Shaping a helical minibinder against a Streptomyces NUDIX protein

The target is a NUDIX domain-containing protein from Streptomyces: MRAPGHPLTAALLLRDTAGRVLLLHPRDRTYWQLPGGLVEANESPRAAARREAREETGLDIEPGPLHVVEWVPARTAGRRGRLAFVFTAPTLTAGQIAGIRLQPEEIDAYQLVPPSRAHVLLHPRIAARLRRGPYYREAPFPERTHS

The starting design is a 94-residue minibinder: SEAEELLKELKEILEKVEKIIEKYEKNGSLSPEDLEELYDLDNEFLDIQFDVYGFGNYKKYLSFIASSEEEMETIKEYLKTIEQKLNVIMKALQ

Folding the sequences together gives this model.
């Protein structure tokens, strides 16, 4: 007998010395993203954050302490809720930034932006993860309109 | 299945968006009711984008839930089409 499975995602919150956040633009999308992605089978969220950042940016960054883990409820019965992990990281050096090499088939741009711009460029639900708060959070479920 | 539910949602959203676009093109404007529906559809699509794109590599996510390459490509086509149409109509209304 197997327990139910939920997808996990993991991302890195990478900053430069000015406190700007590294965002990636996935090809053919409106919203920018943090470096990160799906946690694979038998992979920890920490390992996935490191792997995804290396794949997407060429940077091999050891993740620091957890910033947040967020439960994201399923929007419909046919989909699964998930856990999204965001880890901190050591401040990027100028040399690391100069050495960024994007995964061209997936990512078409990167930008280091102040937090206020990150909140505009990210999907609103992902942007909420940047705010300070408890480590464990639950993403808001859309308010029902029939009351 | 998860893919079938997603595709059903996308088809319904696209159909409704296209009807609203037709009204806009015919009348040069939208009624308050149609404008409210358009914003609701845009919010619904935003939530779907969060689910699909929030996994980072959406190709990998779609490969987990799709039963075939054809189904995966169909879902990608709907996502792209809806995004393009919403961007156009929302910009026209600003």
């Amino acid at each position: 007998m197997r327990a139910p499975g939920h997808p996990l995602t993991a991302a890195l919150l990478l900053r430069d010395t000015a406190g700007r956040v590294l965002l990636l633009h996935p090809r053919d999308r409106t919203y920018w993203q943090l470096p990160g992605g799906l946690v694979e089978a038998n992979e920890s969220p920490r390992a996935a954050a490191r792997r995804e950042a290396r794949e997407e940016t060429g940077l091999d960054i050891e993740p620091g302490p957890l910033h947040v883990v967020e439960w994201v409820p399923a929007r419909t019965a046919g989909r699964r809720g998930r856990l999204a992990f965001v880890f901190t990281a050591p401040t990027l050096t100028a040399g690391q930034i100069a050495g960024i090499r994007l995964q061209p088939e997936e990512i078409d741009a990167y930008q280091l932006v102040p937090p206020s711009r990150a909140h505009v460029l990210l999907h609103p639900r992902i942007a909420a993860r940047l705010r300070r708060g408890p480590y464990y959070r639950e993403a808001p479920f859309p308010e029902r309109t029939h009351s | 299945s998860e893919a079938e539910e997603l595709l059903k949602e996308l088809k319904e959203i696209l159909e409704k968006v296209e009807k609203i676009i037709e009204k806009y093109e015919k009348n040069g404007s939208l009624s308050p009711e149609d404008l409210e529906e358009l914003y609701d559809l845009d919010n619904e699509f935003l939530d779907i984008q969060f689910d699909v794109y929030g996994f980072g590599n959406y190709k990998k996510y779609l490969s987990f839930i799709a039963s075939s390459e054809e189904e995966m490509e169909t879902i990608k086509e709907y996502l792209k089409t809806i995004e393009q149409k919403l961007n156009v109509i929302m910009k026209a209304l600003q």

The binder lays its second helix across a site rich in target arginines, including Arg29, Arg75, Arg82 and Arg125, interspersed with less polar side chains such as Pro7, Leu38 and Ile126. Its other helices reach the surrounding loops. All structures here are models, so every effect on binding is a prediction rather than a measurement. Each trial is compared with the parent, the best design up to that point.

Trial 1 changes binder aspartate 47 to histidine and tyrosine 58 to isoleucine. The aspartate, in helix 2, forms a salt bridge with target Arg125, and the tyrosine, in helix 3, rests against target Arg29. The variant is predicted to bind worse, and the parent stays. The model cannot place it reliably, leaving no new contacts to interpret.

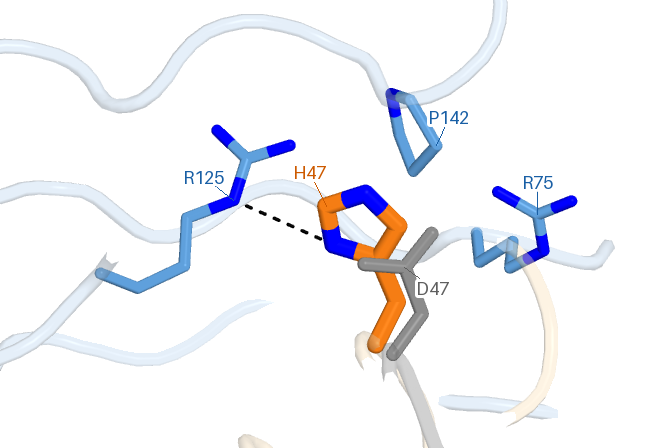
Aspartate 47 to histidine near target Arg75, Arg125 and Pro142, with the old side chain gray, the new one orange and target residues blue. Only one of the repeated predictions is pictured each time, with dashes for its possible hydrogen bonds; the discussion ignores those that don't recur across predictions.

Trial 2 changes glutamate 5 to lysine in helix 1 and glutamate 83 to leucine in helix 4. The first touches target Gly78, and the second hydrogen-bonds to target Thr30. This design comes out behind in the prediction and is dropped. Its placement is uncertain too, though a lysine may be unwelcome near so many arginines, and leucine offers no side-chain hydrogen bond.

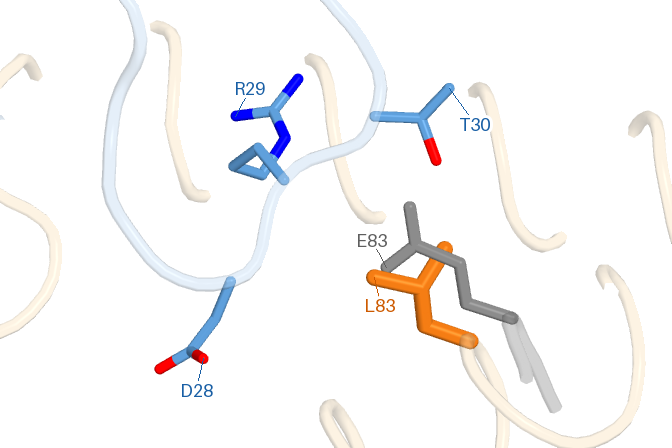
Glutamate 83 to leucine, with target Asp28, Arg29 and Thr30.

Trial 3 changes phenylalanine 50 to glutamine and glutamate 83 to histidine. The phenylalanine, in helix 2, lies against target Val72, His123, Arg125, Ile126 and Arg129, while the glutamate bonds to target Thr30. The result is a better predicted binder and becomes the parent. The glutamine stays against target His123 and Ile126 and adds a hydrogen bond to Gln33, and the histidine settles against target Asp28 and Arg29. An amide may suit this partly polar patch better than a ring, but either replacement could be responsible.

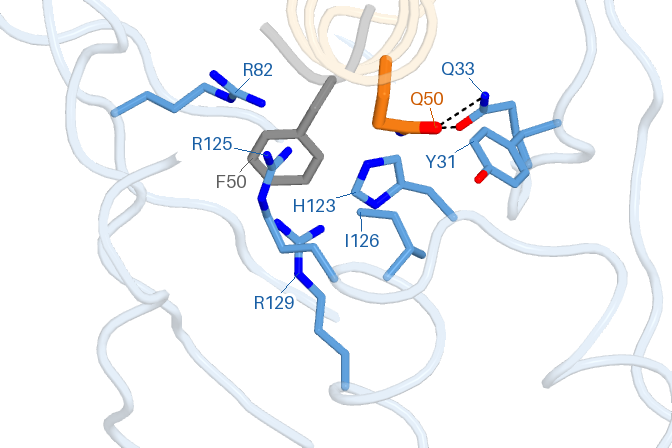
Phenylalanine 50 to glutamine among target residues including Gln33, His123 and Ile126.

Trial 4 changes lysine 16 to arginine and leucine 46 to phenylalanine. In the parent, the helix 1 lysine touches target His146, and the helix 2 leucine touches target Thr30 and Tyr31. The pair is expected to reduce affinity and is not kept. The binder shifts, bringing the new ring against target Tyr31, His123 and Ile126 and the arginine close to target Arg144. Repulsion there may contribute, as may binder Glu2 losing its hold on target Arg79 and Arg80.

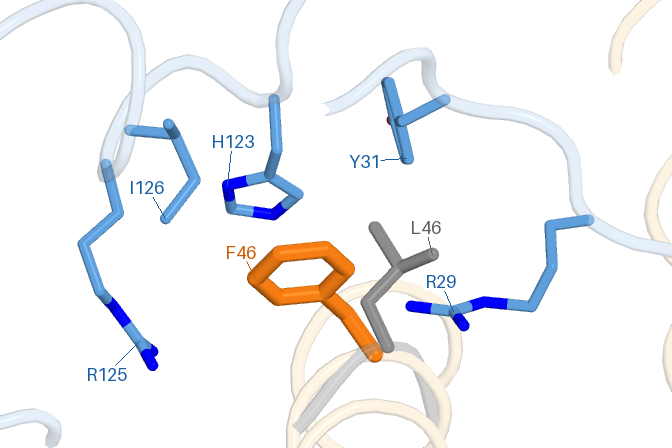
Leucine 46 to phenylalanine near target Tyr31, His123 and Ile126, with the old binder laid onto the new pose.

Trial 5 changes glutamate 12 to tyrosine and aspartate 47 to tyrosine. The glutamate has no lasting target contact, whereas the aspartate now pairs with target Arg75 and hydrogen-bonds to His123. The variant is predicted to bind far worse and is discarded. No dependable binding mode emerges. Together with trial 1, this suggests, without proving, that a ring fits poorly at binder position 47.

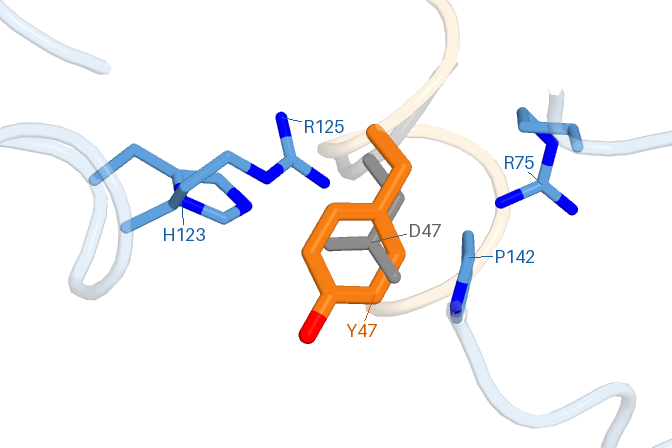
Aspartate 47 to tyrosine near target Arg75, His123 and Arg125, with the variant laid onto the parent's pose.

Trial 6 changes glutamate 44 to aspartate and glycine 54 to aspartate, both in helix 2. The glutamate contacts target Arg75 and His146, and the glycine only grazes target Thr9. This design comes out far ahead in the prediction and takes over as parent. Binder Asp44 hydrogen-bonds to the backbone and side chains of target Thr145 and His146, while binder Asp54 forms salt bridges with target Arg82 and Arg125. The shorter acid plausibly secures the target's tail while the added one offsets clustered positive charge, though their shares cannot be separated.

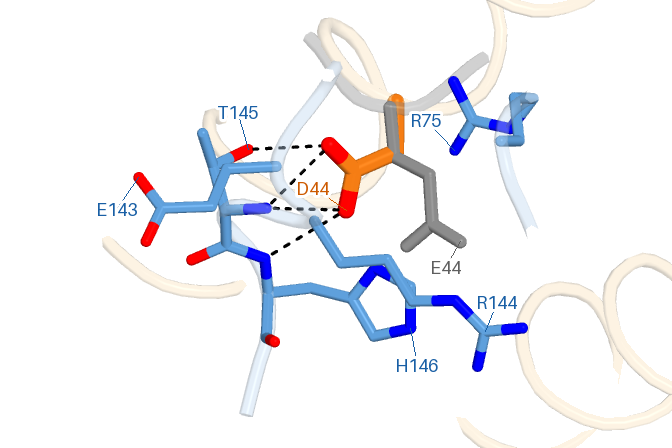
Glutamate 44 to aspartate, with target Arg75, Arg144, Thr145 and His146.

Trial 7 changes aspartate 47 to asparagine and glutamine 49 to glutamate. These helix 2 residues hydrogen-bond to target His123 and Asp28, respectively. The variant is a much poorer predicted binder, so the parent stands. The asparagine keeps its bond, but the glutamate turns to a salt bridge with target Arg29, and binder Tyr53 also lets go of target Asp28. An acid probably makes a poor neighbor for that aspartate.

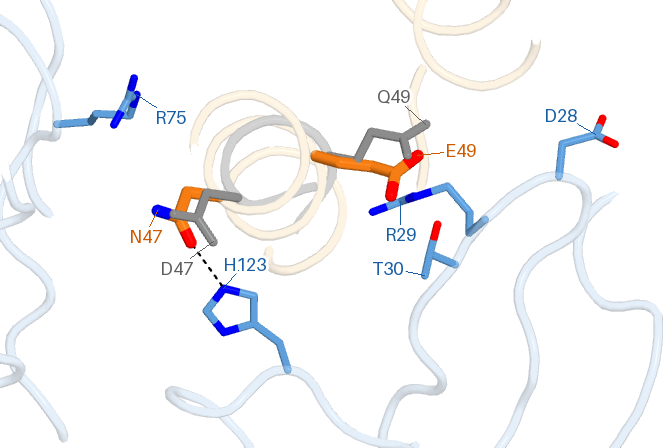
Glutamine 49 to glutamate and aspartate 47 to asparagine, with target Asp28, Arg29 and His123.

Trial 8 changes aspartate 47 to asparagine and phenylalanine 55 to histidine. The aspartate bonds to target His123, and the phenylalanine, late in helix 2, nestles against target Pro7, Leu38 and Arg82. The combination is predicted to be very harmful and is set aside. The asparagine again holds its bond, and the histidine keeps a backbone hydrogen bond to target Leu38 but trades Pro7 for Thr9. A smaller, polar ring may cover this greasy patch less well.

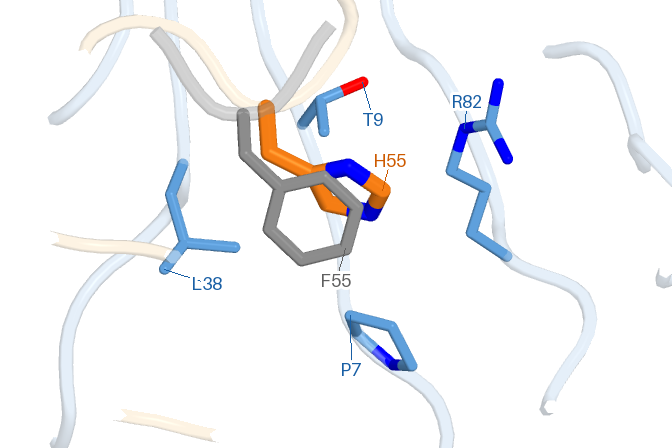
Phenylalanine 55 to histidine, with target Pro7, Thr9, Leu38 and Arg82.

Trial 9 changes phenylalanine 45 to tyrosine and phenylalanine 55 to histidine. The former, also in helix 2, makes no consistent target contact, while the latter covers target Pro7, Leu38 and Arg82. The design falls far behind in the prediction and is not carried forward. The tyrosine finds no partner, and the histidine loses packing against both target Pro7 and Leu38. As the replacement shared with trial 8, the histidine is the likelier cause.

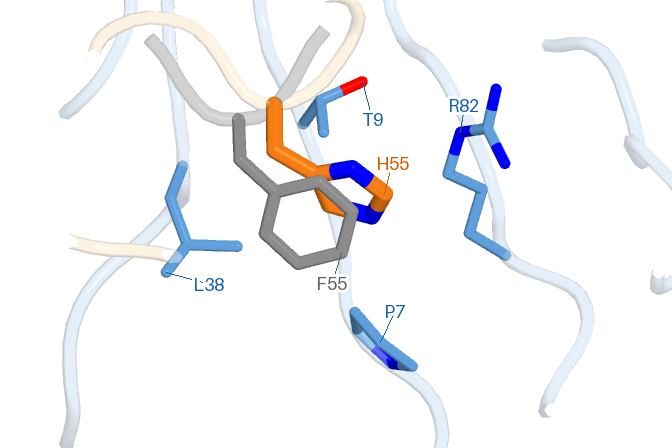
Phenylalanine 55 to histidine beside target Pro7, Thr9, Leu38 and Arg82.

Trial 10 changes glutamine 49 to glutamate and tyrosine 53 to leucine. Both original residues hydrogen-bond to target Asp28, and the tyrosine, in helix 2, also lies against target Pro26, Thr30 and Gln33. The pair is expected to reduce affinity sharply, and the parent remains. Both new side chains meet target Arg29 instead of Asp28, which loses its bond to binder Tyr58 as well. The salt bridge from the glutamate apparently cannot make up for this network.

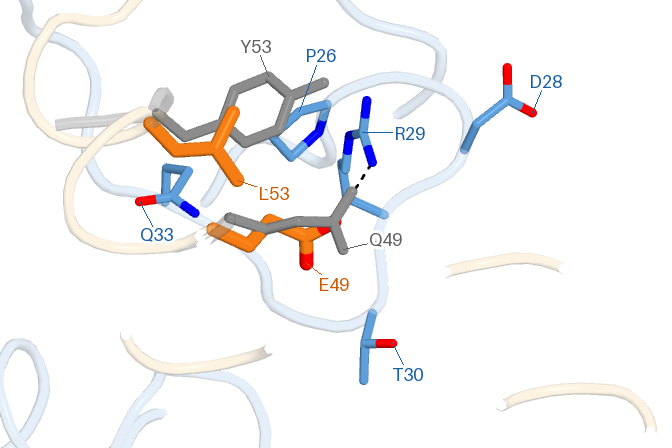
Tyrosine 53 to leucine and glutamine 49 to glutamate, with target Pro26, Asp28, Arg29 and Gln33.

Trial 11 changes tyrosine 53 to glutamate and lysine 60 to leucine. The tyrosine bonds to target Asp28, and the helix 3 lysine pairs with target Glu52 while sitting near Arg51. Binding is predicted to be far worse, and neither replacement is kept. The glutamate bridges to target Arg29, and the leucine touches target Leu38. Binder Gln49 and Tyr58 also release target Asp28, so the lost network is again a suspect, alongside the lysine's missing salt bridge.

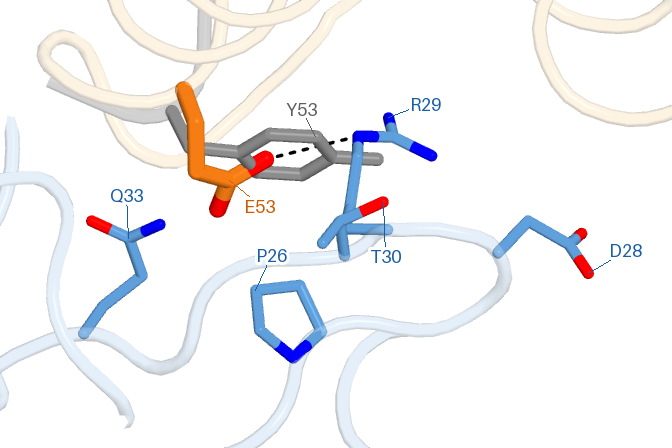
Tyrosine 53 to glutamate, with target Pro26, Asp28, Arg29 and Gln33.

Trial 12 changes phenylalanine 45 to tyrosine and aspartate 47 to asparagine. The phenylalanine has no regular partner, and the aspartate bonds to target His123. Together they are predicted to be helpful, and this design becomes the parent. The tyrosine now leans on target Arg29, the asparagine preserves its bond, and binder Asn43 gains one to target Thr145. Position 47 evidently can do without a charge. Both replacements appeared in trials 7 to 9, which suggests that their companions, glutamate 49 and histidine 55, caused those predicted losses.

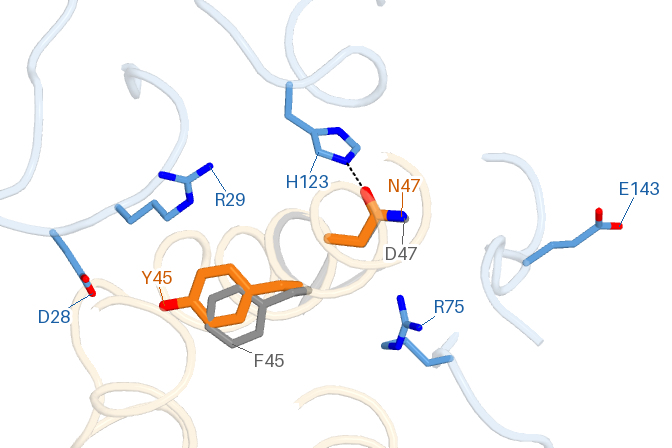
Aspartate 47 to asparagine and phenylalanine 45 to tyrosine, with target Arg29, Arg75 and His123.

Trial 13 changes asparagine 43 to tryptophan and tyrosine 53 to tryptophan. These helix 2 residues hydrogen-bond to target Thr145 and Asp28, respectively. The variant is a far poorer predicted binder and is dropped. The binder moves, with its Trp43 against target His123, Pro124, Pro142 and Arg144, and its Trp53 against target Pro26, Arg29 and Gln33. Both original bonds vanish, suggesting that extra bulk cannot substitute for well-placed polar groups.

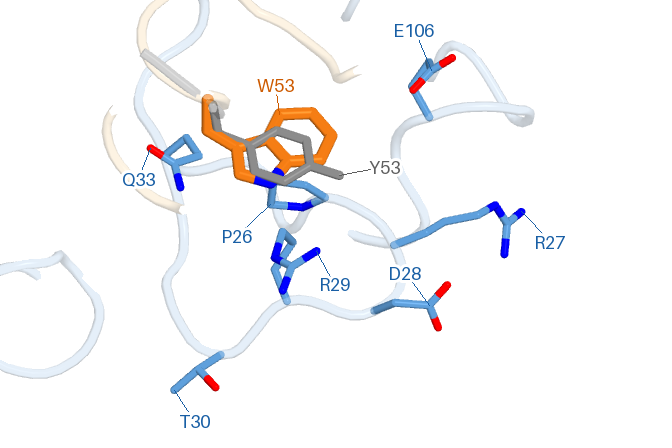
Tyrosine 53 to tryptophan among target residues including Pro26, Asp28, Arg29 and Gln33.

Trial 14 changes aspartate 42 to serine and histidine 83 to tyrosine. The helix 2 aspartate pairs with target Arg29, and the histidine touches that arginine and hydrogen-bonds to target Asp28. The design comes out well behind in the prediction, leaving the parent in place. The serine has no stable partner, and the tyrosine keeps the packing without the hydrogen bond. Losing these polar links to one loop is a plausible cause.

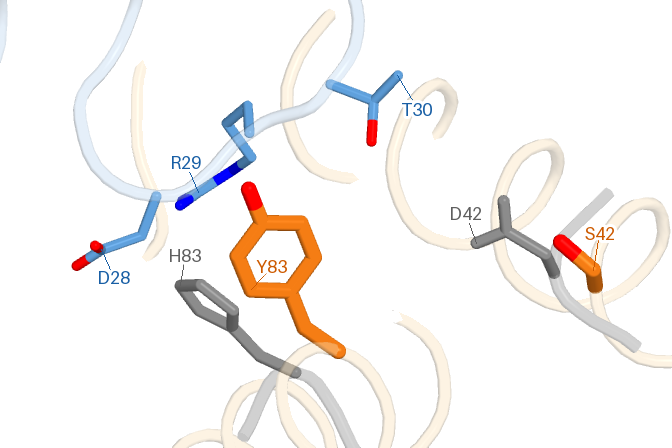
Histidine 83 to tyrosine and aspartate 42 to serine, with target Asp28, Arg29 and Thr30.

Trial 15 changes glutamate 9 to serine and tyrosine 53 to leucine. The helix 1 glutamate bridges target Arg75 and Arg144, and the tyrosine bonds to target Asp28. The variant is predicted to bind much worse and is discarded. Its position on the target is unresolved, so one can only infer that it misses the acid, the hydroxyl-bearing ring or both.

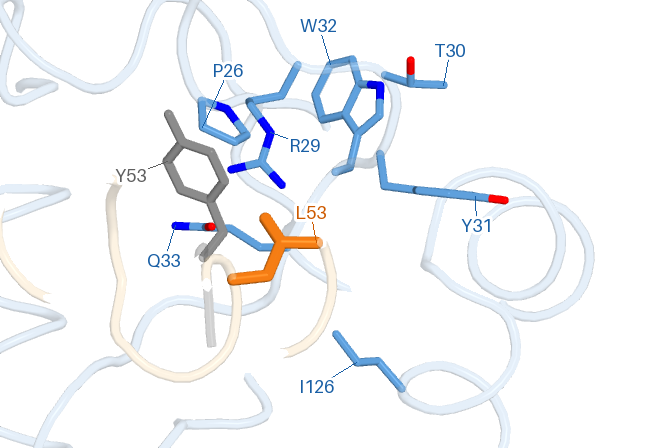
Tyrosine 53 to leucine near target Pro26, Arg29, Thr30 and Gln33.

Trial 16 changes glutamate 2 to valine and aspartate 42 to glutamate. The first, at the start of helix 1, holds target Arg79 and the backbone of Arg80, and the second pairs with target Arg29. The pair is expected to reduce affinity greatly and is not adopted. The valine merely touches target Arg79, and the longer acid loses the salt bridge. Binder Tyr45, Leu46 and Leu86 also leave target Arg29, so reach may matter as much as charge at position 42.

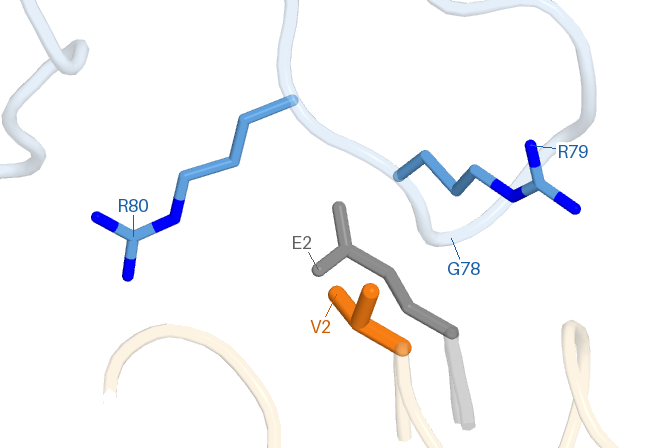
Glutamate 2 to valine, with target Gly78, Arg79 and Arg80.

The best design overall is that of trial 12, a far better predicted binder than the start, with a confidently modeled interface. It carries Asp44, Tyr45, Asn47, Gln50, Asp54 and His83 from trials 3, 6 and 12: SEAEELLKELKEILEKVEKIIEKYEKNGSLSPEDLEELYDLDNDYLNIQQDVYDFGNYKKYLSFIASSEEEMETIKEYLKTIHQKLNVIMKALQ

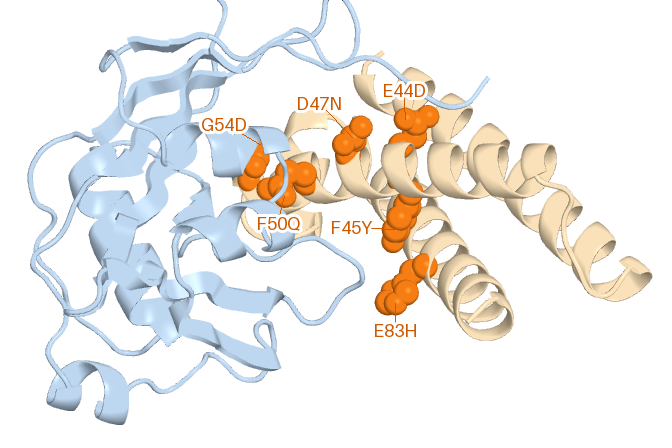
The whole final complex, target pale blue and binder pale orange, with side chains that differ from the start as orange spheres.

Since replacements came in pairs, the preferences of single positions are inferences. The predictions favor a binder whose second helix carries the interface with well-placed acids: Asp51 and Asp54 for target Arg82 and Arg125, Asp42 for target Arg29, and Asp44 for target Thr145 and His146. From helix 1, binder Glu2 and Glu9 engage the arginine-rich loops. Target Asp28 calls for hydrogen-bond donors, supplied by binder Gln49, Tyr53, Tyr58 and His83. Amides suit binder positions 47 and 50 beside target His123, tyrosine at 45 can lie against target Arg29, and phenylalanine at 55 covers target Pro7 and Leu38.

The predictions disfavor rings at binder position 47, histidine at 55, added bulk at 43 or 46, and every tested substitute for tyrosine 53. Although the site is positively charged, they also argue against acids at 49 or 53, where a salt bridge to target Arg29 comes at the expense of hydrogen bonds to Asp28.